The target is a TetR family transcriptional regulator from Bacillota.

Target sequence: MNKQPEITEKTRQTFINVFCDLYCRKPIEKISIQEIANQSGYNRSTFYQYFTDIYELLDCVEERMLKSIKEEMAGREFSTHTIQDALQCLENAEEITVLKAVLGDYGSVHFVERLKREIPFERLIMDFSTDDVLAPYIIEFYISTLISMFRLWIHRDKDLSSEELIKLIDSLFSKGITPYHIFGTVNPQRSGV

Starting minibinder: MRFRDFFRFRLLRALRAEKAADDDDDDISEEVKRLVKVLFRLVEKGNYFLVKFVLSFVYGLFR

Folding the sequences together gives this model.
Amino acid sequence: MNKQPEITEKTRQTFINVFCDLYCRKPIEKISIQEIANQSGYNRSTFYQYFTDIYELLDCVEERMLKSIKEEMAGREFSTHTIQDALQCLENAEEITVLKAVLGDYGSVHFVERLKREIPFERLIMDFSTDDVLAPYIIEFYISTLISMFRLWIHRDKDLSSEELIKLIDSLFSKGITPYHIFGTVNPQRSGV
Amino acid sequence: MRFRDFFRFRLLRALRAEKAADDDDDDISEEVKRLVKVLFRLVEKGNYFLVKFVLSFVYGLFR
Repeated sequence: MNKQPEITEKTRQTFINVFCDLYCRKPIEKISIQEIANQSGYNRSTFYQYFTDIYELLDCVEERMLKSIKEEMAGREFSTHTIQDALQCLENAEEITVLKAVLGDYGSVHFVERLKREIPFERLIMDFSTDDVLAPYIIEFYISTLISMFRLWIHRDKDLSSEELIKLIDSLFSKGITPYHIFGTVNPQRSGV
Repeated sequence: MRFRDFFRFRLLRALRAEKAADDDDDDISEEVKRLVKVLFRLVEKGNYFLVKFVLSFVYGLFR
């Protein structure tokens, strides 16, 4: 067993977790290497053994998240055990902190712009070429809504089950907001029935 | 074969195989079983992107 790689990954993950906790609360420009090192229980010189700067740290976090999406697009197989593992990770406080940071008030613009740049969503949503005049608007609506709904769900501490959230999203895309009577009260004197 | 049809066939095969195995596996929580059924129905309706997004996004966050 190689003890050095095991120790190295634990320390790397500790720096990531501390960074993400800070990133939930303030922009990356206001996060210092010194405060990451202090809160991690290490020093600046140890931090530099893992990352050249805080922006490389963020890149590592975002790239990890994007890698799995890209692998799915390349045909990675899914299983019920994979789904169960992912849902169990959503109960893990450190994993949720990373997610809240990257999809939070200070991280989400950067991550979402990267996601849209690197993922060919038009090929996933539509059977049309990218030349369709409507395609960019439809894709923007779909992606922005999905991401916003997941951000809200995570930040409300998953106050719906995964099943309930997915059913709500599907209903909104297929039926719009009409079933929820948001724009008006149904007249009690409806004709006919 | 269209790109959308390729994803549809691949997703349906994967979800059908897991749904069949899921019915025999006592270690899989009832939450997961319900979610898999919802995902399968969405693929049958043609909502492949929502299923792909959920699977890719949730799994990718914990890699």

All structures here are predicted, and every binding outcome is computed from them rather than measured.

Step 1. Binder loop residue D25 hydrogen-bonds to target H81, and V32 in helix 2 touches target I83 and Q84. Would D25→S + V32→L make predicted binding worse or better?

Result: Neither, so the starting design remains the current lead. S25 lets go of the target, while L32 keeps I83 and trades Q84 for L87. The hydrogen bond may be dispensable, or the changes may cancel.

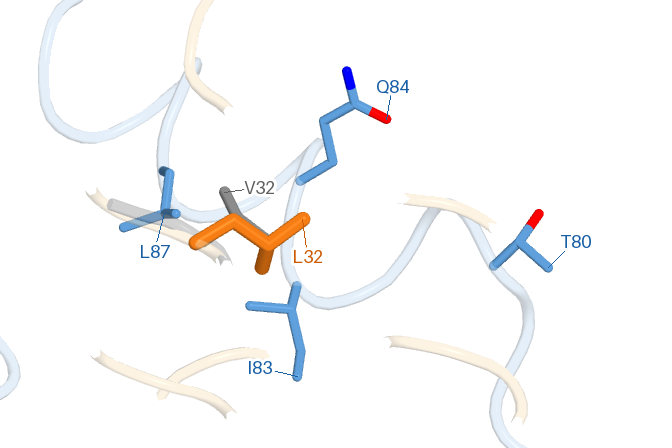
V32→L near target I83, Q84 and L87, with the old side chain gray, the new one orange and target residues blue. Here and below, any dashes link polar atoms that lie close in one sampled model; the text follows the consensus of the predictions, so the two can differ.

Step 2. A14 in helix 1 makes no lasting contact, while Y59 in helix 3 hydrogen-bonds to target R76 and touches T82. Could A14→F + Y59→M cost the binder some grip?

Result: No, the predicted grip tightens, and this becomes the current lead. F14 covers target F78, S79, T80 and I83, and M59 meets T82, I83 and A86. Added nonpolar contact probably outweighs the lost hydrogen bond, though neither mutation is isolated.

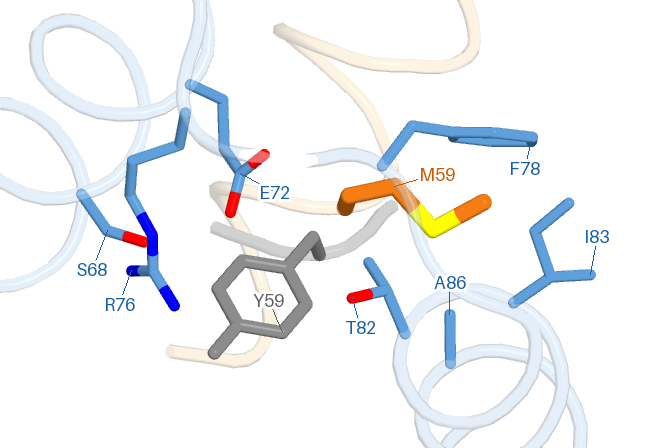
Y59→M near target R76, T82, I83 and A86.

Step 3. E18 in helix 1 touches target T80, and L61 in helix 3 nestles among target M65, L99, F111 and F150. Does E18→D + L61→P weaken modelled binding?

Result: Yes, greatly, and no reliable complex emerges. Proline plausibly disrupts the helix and vacates a hydrophobic pocket, but the shorter D18 may contribute.

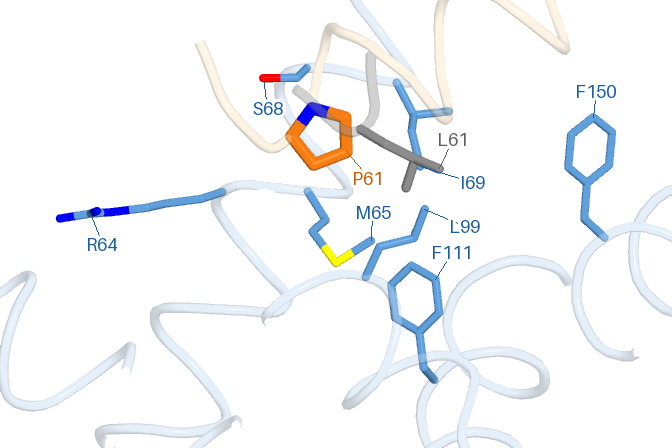
L61→P near target M65, L99, F111 and F150.

Step 4. In helix 3, F53 touches target L124 and L146, and M59 touches target T82, I83 and A86. How does F53→L + M59→R affect predicted binding strength?

Result: It falls sharply, and the binder's placement becomes uncertain. Arginine brings a charge to a largely nonpolar site, a plausible cause that this pair alone cannot establish.

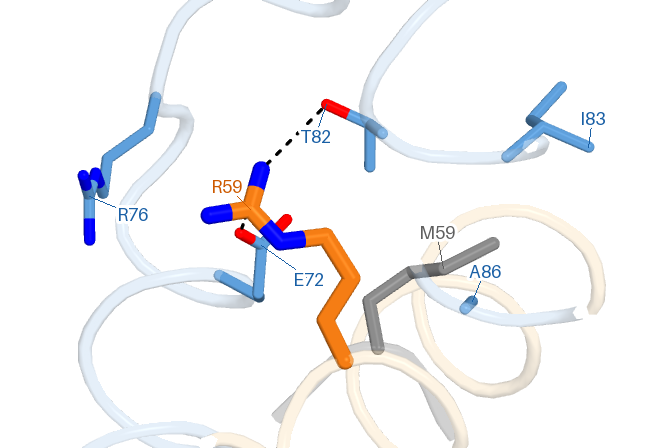
M59→R near target T82, I83 and A86.

Step 5. D27 in helix 2 and G60 in helix 3 make backbone hydrogen bonds to target Q84 and S68, respectively. Which is expected to bind more tightly, D27→N + G60→A or the current lead?

Result: The current lead. N27 only grazes Q84, and A60 presses against target S68 and I69. Both hydrogen bonds vanish, and the added methyl may crowd a close approach between helices.

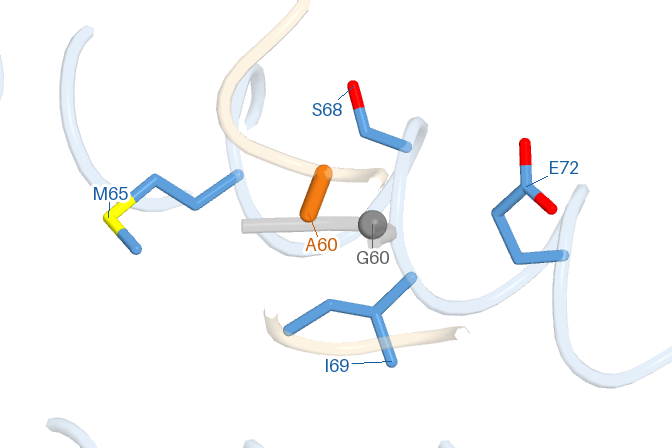
G60→A near target S68 and I69.

Step 6. F6 in helix 1 brushes target G75, and S56 in helix 3 touches target E72 and M73. Would F6→A + S56→A worsen or improve predicted binding?

Result: Neither, so the current lead stays. A6 has no lasting contact, and A56 keeps serine's neighbors. Apparently neither the ring nor the hydroxyl contributes much.

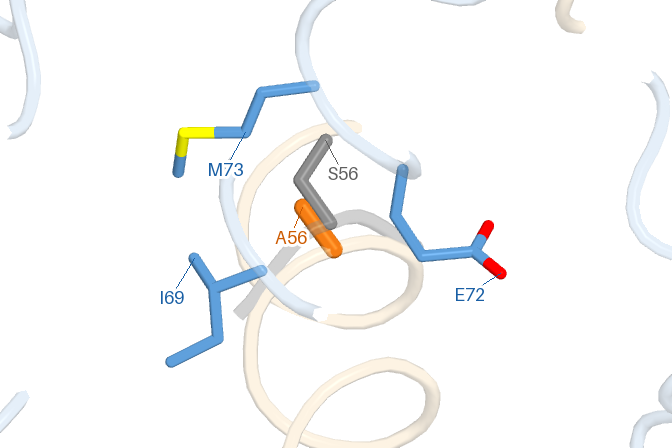
S56→A near target I69, E72 and M73.

Step 7. L42 in helix 2 rests against target D170, and S56 still touches target E72 and M73. Could L42→M + S56→L loosen the binder's hold?

Result: No, the modelled hold tightens, making this the current lead. M42 adds target I166, and L56 adds I69 and F121. Leucine may fill hydrophobic space beyond the reach of serine or alanine, although M42 could share the credit.

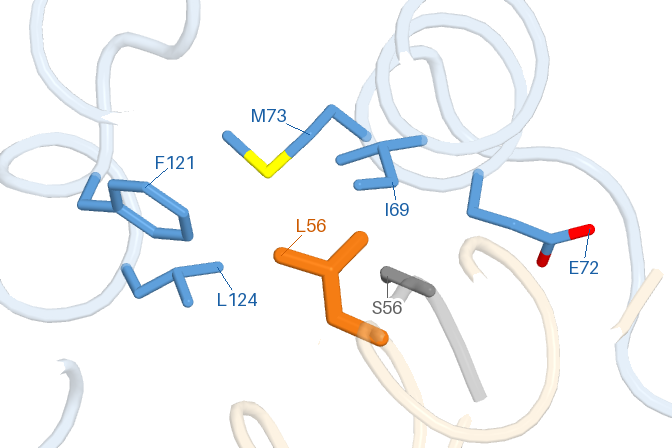
S56→L near target I69, E72, M73 and F121.

Step 8. L11 in helix 1 touches target F78, and the binder's terminal R63 lies against the like-charged target R64. Does L11→V + R63→L weaken predicted binding?

Result: Yes, severely, leaving no dependable arrangement. Removing a repulsion might have helped, so the contacts explain little. Valine's shorter reach and poorer fit in helices may matter.

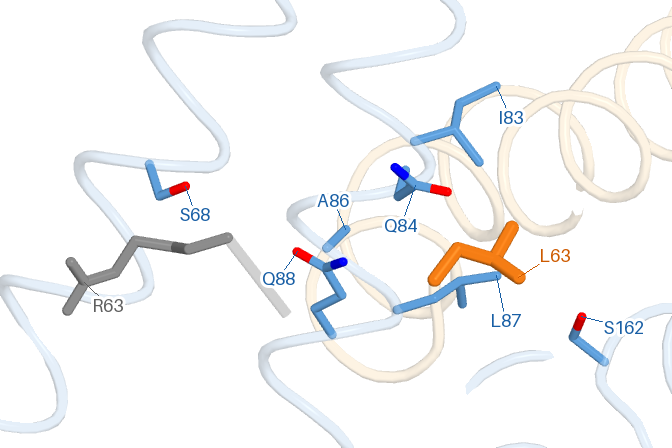
R63→L, overlaid on the earlier design's pose, with target S68, I83, Q84 and L87.

Step 9. M42 touches target I166 and D170, while V58 in helix 3 skims target A86 and F150. What does M42→Y + V58→M do to computed binding strength?

Result: It drops steeply. Y42 keeps the same partners and M58 meets target L87, but binder E31, R34 and V38 lose contacts with target S162, E163 and K167. The extra bulk may pry helix 2 away.

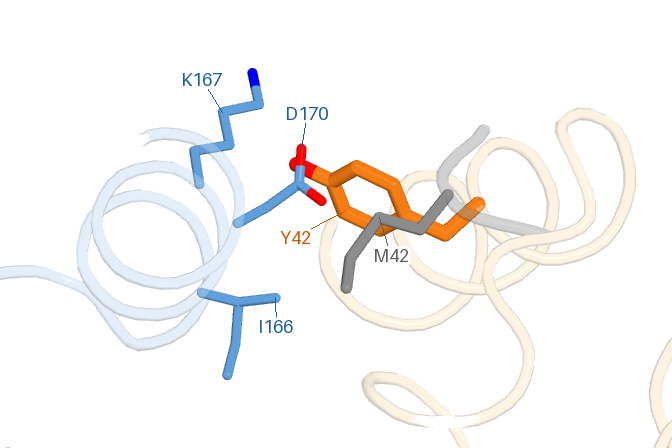
M42→Y near target I166, K167 and D170.

Step 10. V58 sits lightly by target A86 and F150, and L61 now touches target I69 and F111. Which should bind more tightly in the prediction, V58→E + L61→R or the current lead?

Result: The current lead, by far, as the variant finds no credible placement. Both mutations put charges in hydrophobic surroundings, where shedding water is probably too costly.

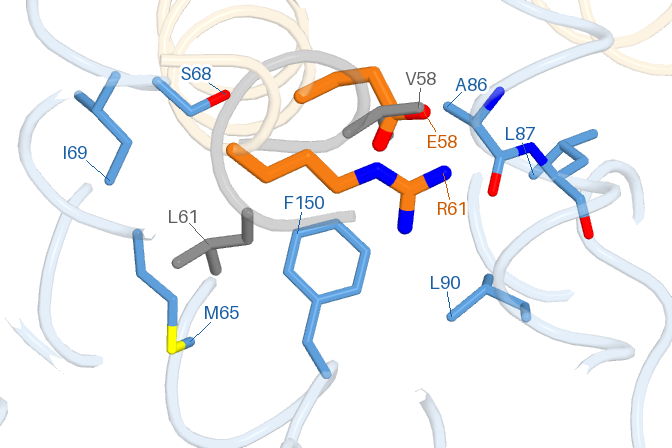
V58→E + L61→R, overlaid on the earlier design's pose, with target I69, A86, L90 and F150.

Step 11. R10 in helix 1 touches target G75, R76 and F78, hydrogen-bonding to the R76 backbone. Binder F53 touches target F121, L124, Y142 and L146. Would R10→Q + F53→L make predicted binding worse or better?

Result: About the same, so the current lead holds. Q10 bonds to the target G75 backbone, and L53 swaps target L124 for I143. Leucine seems tolerated, which points to M59→R in step 4, although the background differs.

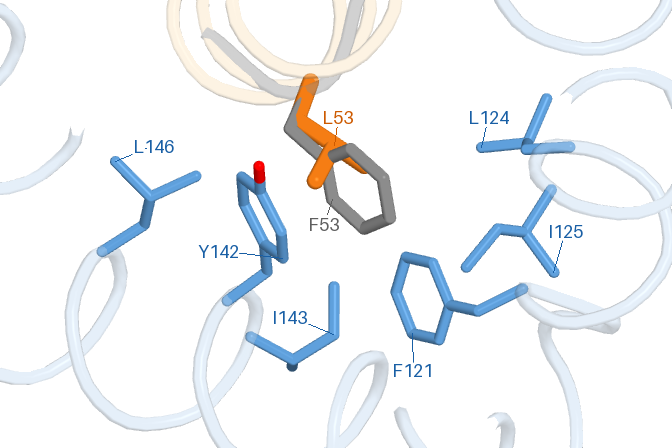
F53→L near target F121, Y142, I143 and L146.

Step 12. F57 in helix 3 sits among target F121, L146, I147 and F150, and binder R63 adjoins target R64. Could F57→P + R63→S cost the binder some grip?

Result: Yes, the predicted grip loosens drastically, with no trustworthy complex. Proline likely breaks the helix while removing a buried ring. However, both variants lacking R63 have fared badly, so its loss may matter too.

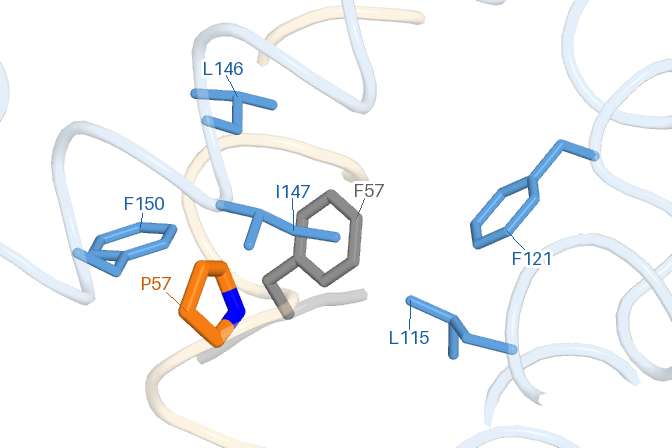
F57→P, overlaid on the earlier design's pose, with target F121, L146, I147 and F150.

Step 13. Binder F14 covers target F78, S79, T80 and I83, and I28 in helix 2 touches target T80, H81 and Q84. Does F14→Q + I28→F weaken modelled binding?

Result: Yes, it does. F28 keeps the same neighbors, but Q14 retains only F78, and binder F7 and R10 lose contacts too. The ring at 14 may steady helix 1 against the target.

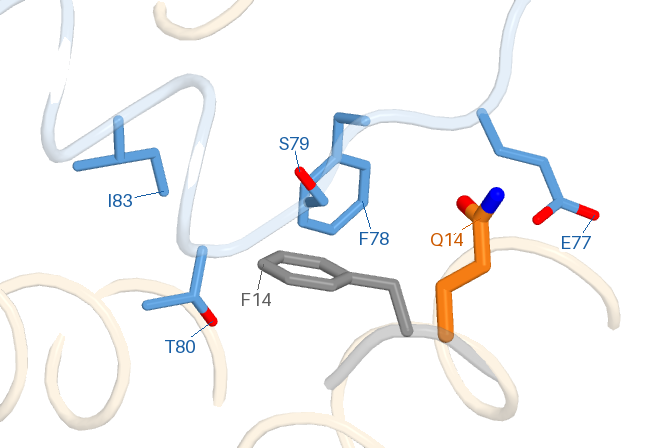
F14→Q near target F78, S79, T80 and I83.

Step 14. V36 in helix 2 grazes target T80 and I83, and binder F53 lies among target F121, L124, Y142 and L146. How does V36→L + F53→W change expected binding strength?

Result: It decreases. L36 meets T80, W53 trades L124 for I143, and binder L56 loses target F121. Leucine at 53 made the same trade without evident harm, so bulk at either mutated site is a likelier cause.

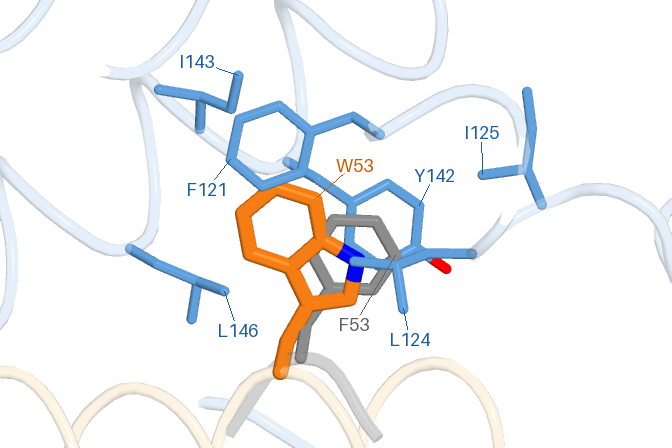
F53→W near target F121, L124, Y142 and I143.

Step 15. R34 in helix 2 forms a salt bridge with target E163, and L55 in helix 3 touches target F78. Which is predicted to bind more tightly, R34→D + L55→M or the current lead?

Result: The current lead, by a wide margin. M55 keeps F78, but D34 sets a negative charge beside E163, and binder E31 loses its hydrogen bond to target S162. Charge reversal is the likely cause.

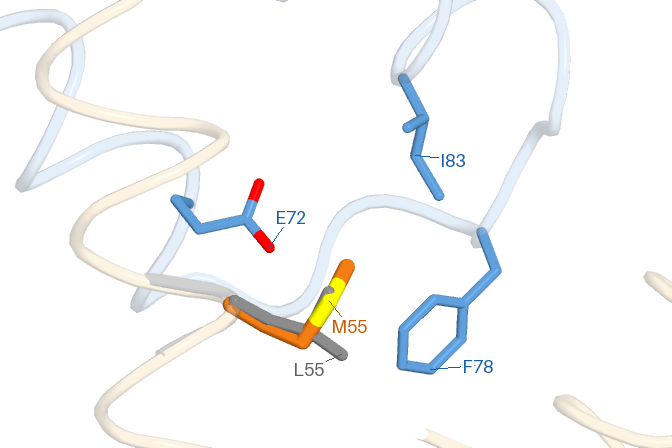
L55→M near target E72, F78 and I83.

Step 16. Binder loop residue D22 has no lasting contact, and F49 in helix 3 touches target I125, F128 and Y142. Would D22→A + F49→L make predicted binding worse or better?

Result: Better, and this becomes the current lead. A22 brushes target Q84, and L49 adds L124 while keeping its other partners. Binder F3 and F7 gain target D127 as F7 and R10 leave F78. Leucine may fit more snugly, though removing the loop's charge could also help.

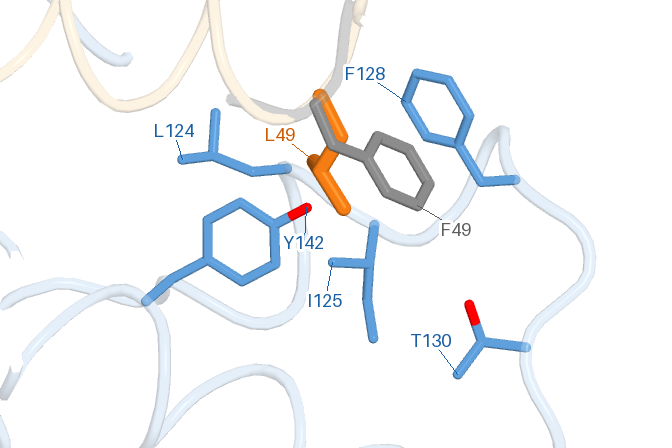
F49→L near target L124, I125, F128 and Y142.

The best design carries A14→F + D22→A + L42→M + F49→L + S56→L + Y59→M and is predicted, with a confident interface, to bind far better than the start.

Final sequence: MRFRDFFRFRLLRFLRAEKAAADDDDDISEEVKRLVKVLFRMVEKGNYLLVKFVLLFVMGLFR

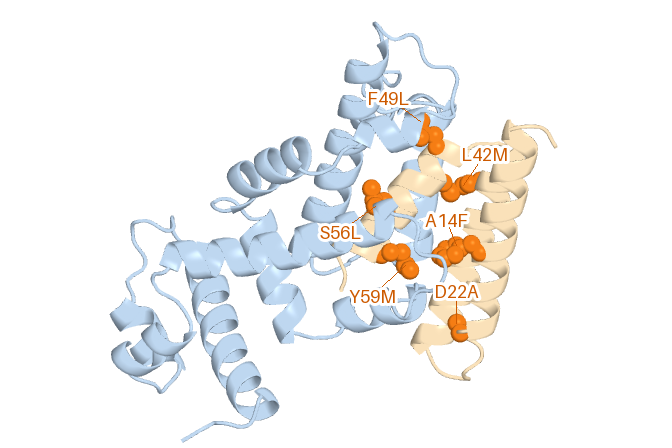
The final complex, with the target pale blue, the binder pale orange and side chains changed from the start as orange spheres.

The predictions favor an unbroken, hydrophobic helix 3: leucine at 49 by target I125 and F128, phenylalanine or leucine at 53 by F121 and L146, and phenylalanine at 57 by I147 and F150. Leucines at 56 and 61 meet target I69, and methionine at 59 meets I83. Small residues appear to suit 58 and 60.

On helix 2, they favor R34 opposite target E163, K45 opposite D170 and methionine at 42 by I166. F14 in helix 1 accompanies better outcomes, though it makes no steady contact in the final model. With mutations always paired, individual credit is inferred, but the predictions argue against proline in helix 3, charges at 58, 59 or 61, an acid at 34, and bulkier residues at 42 or 53.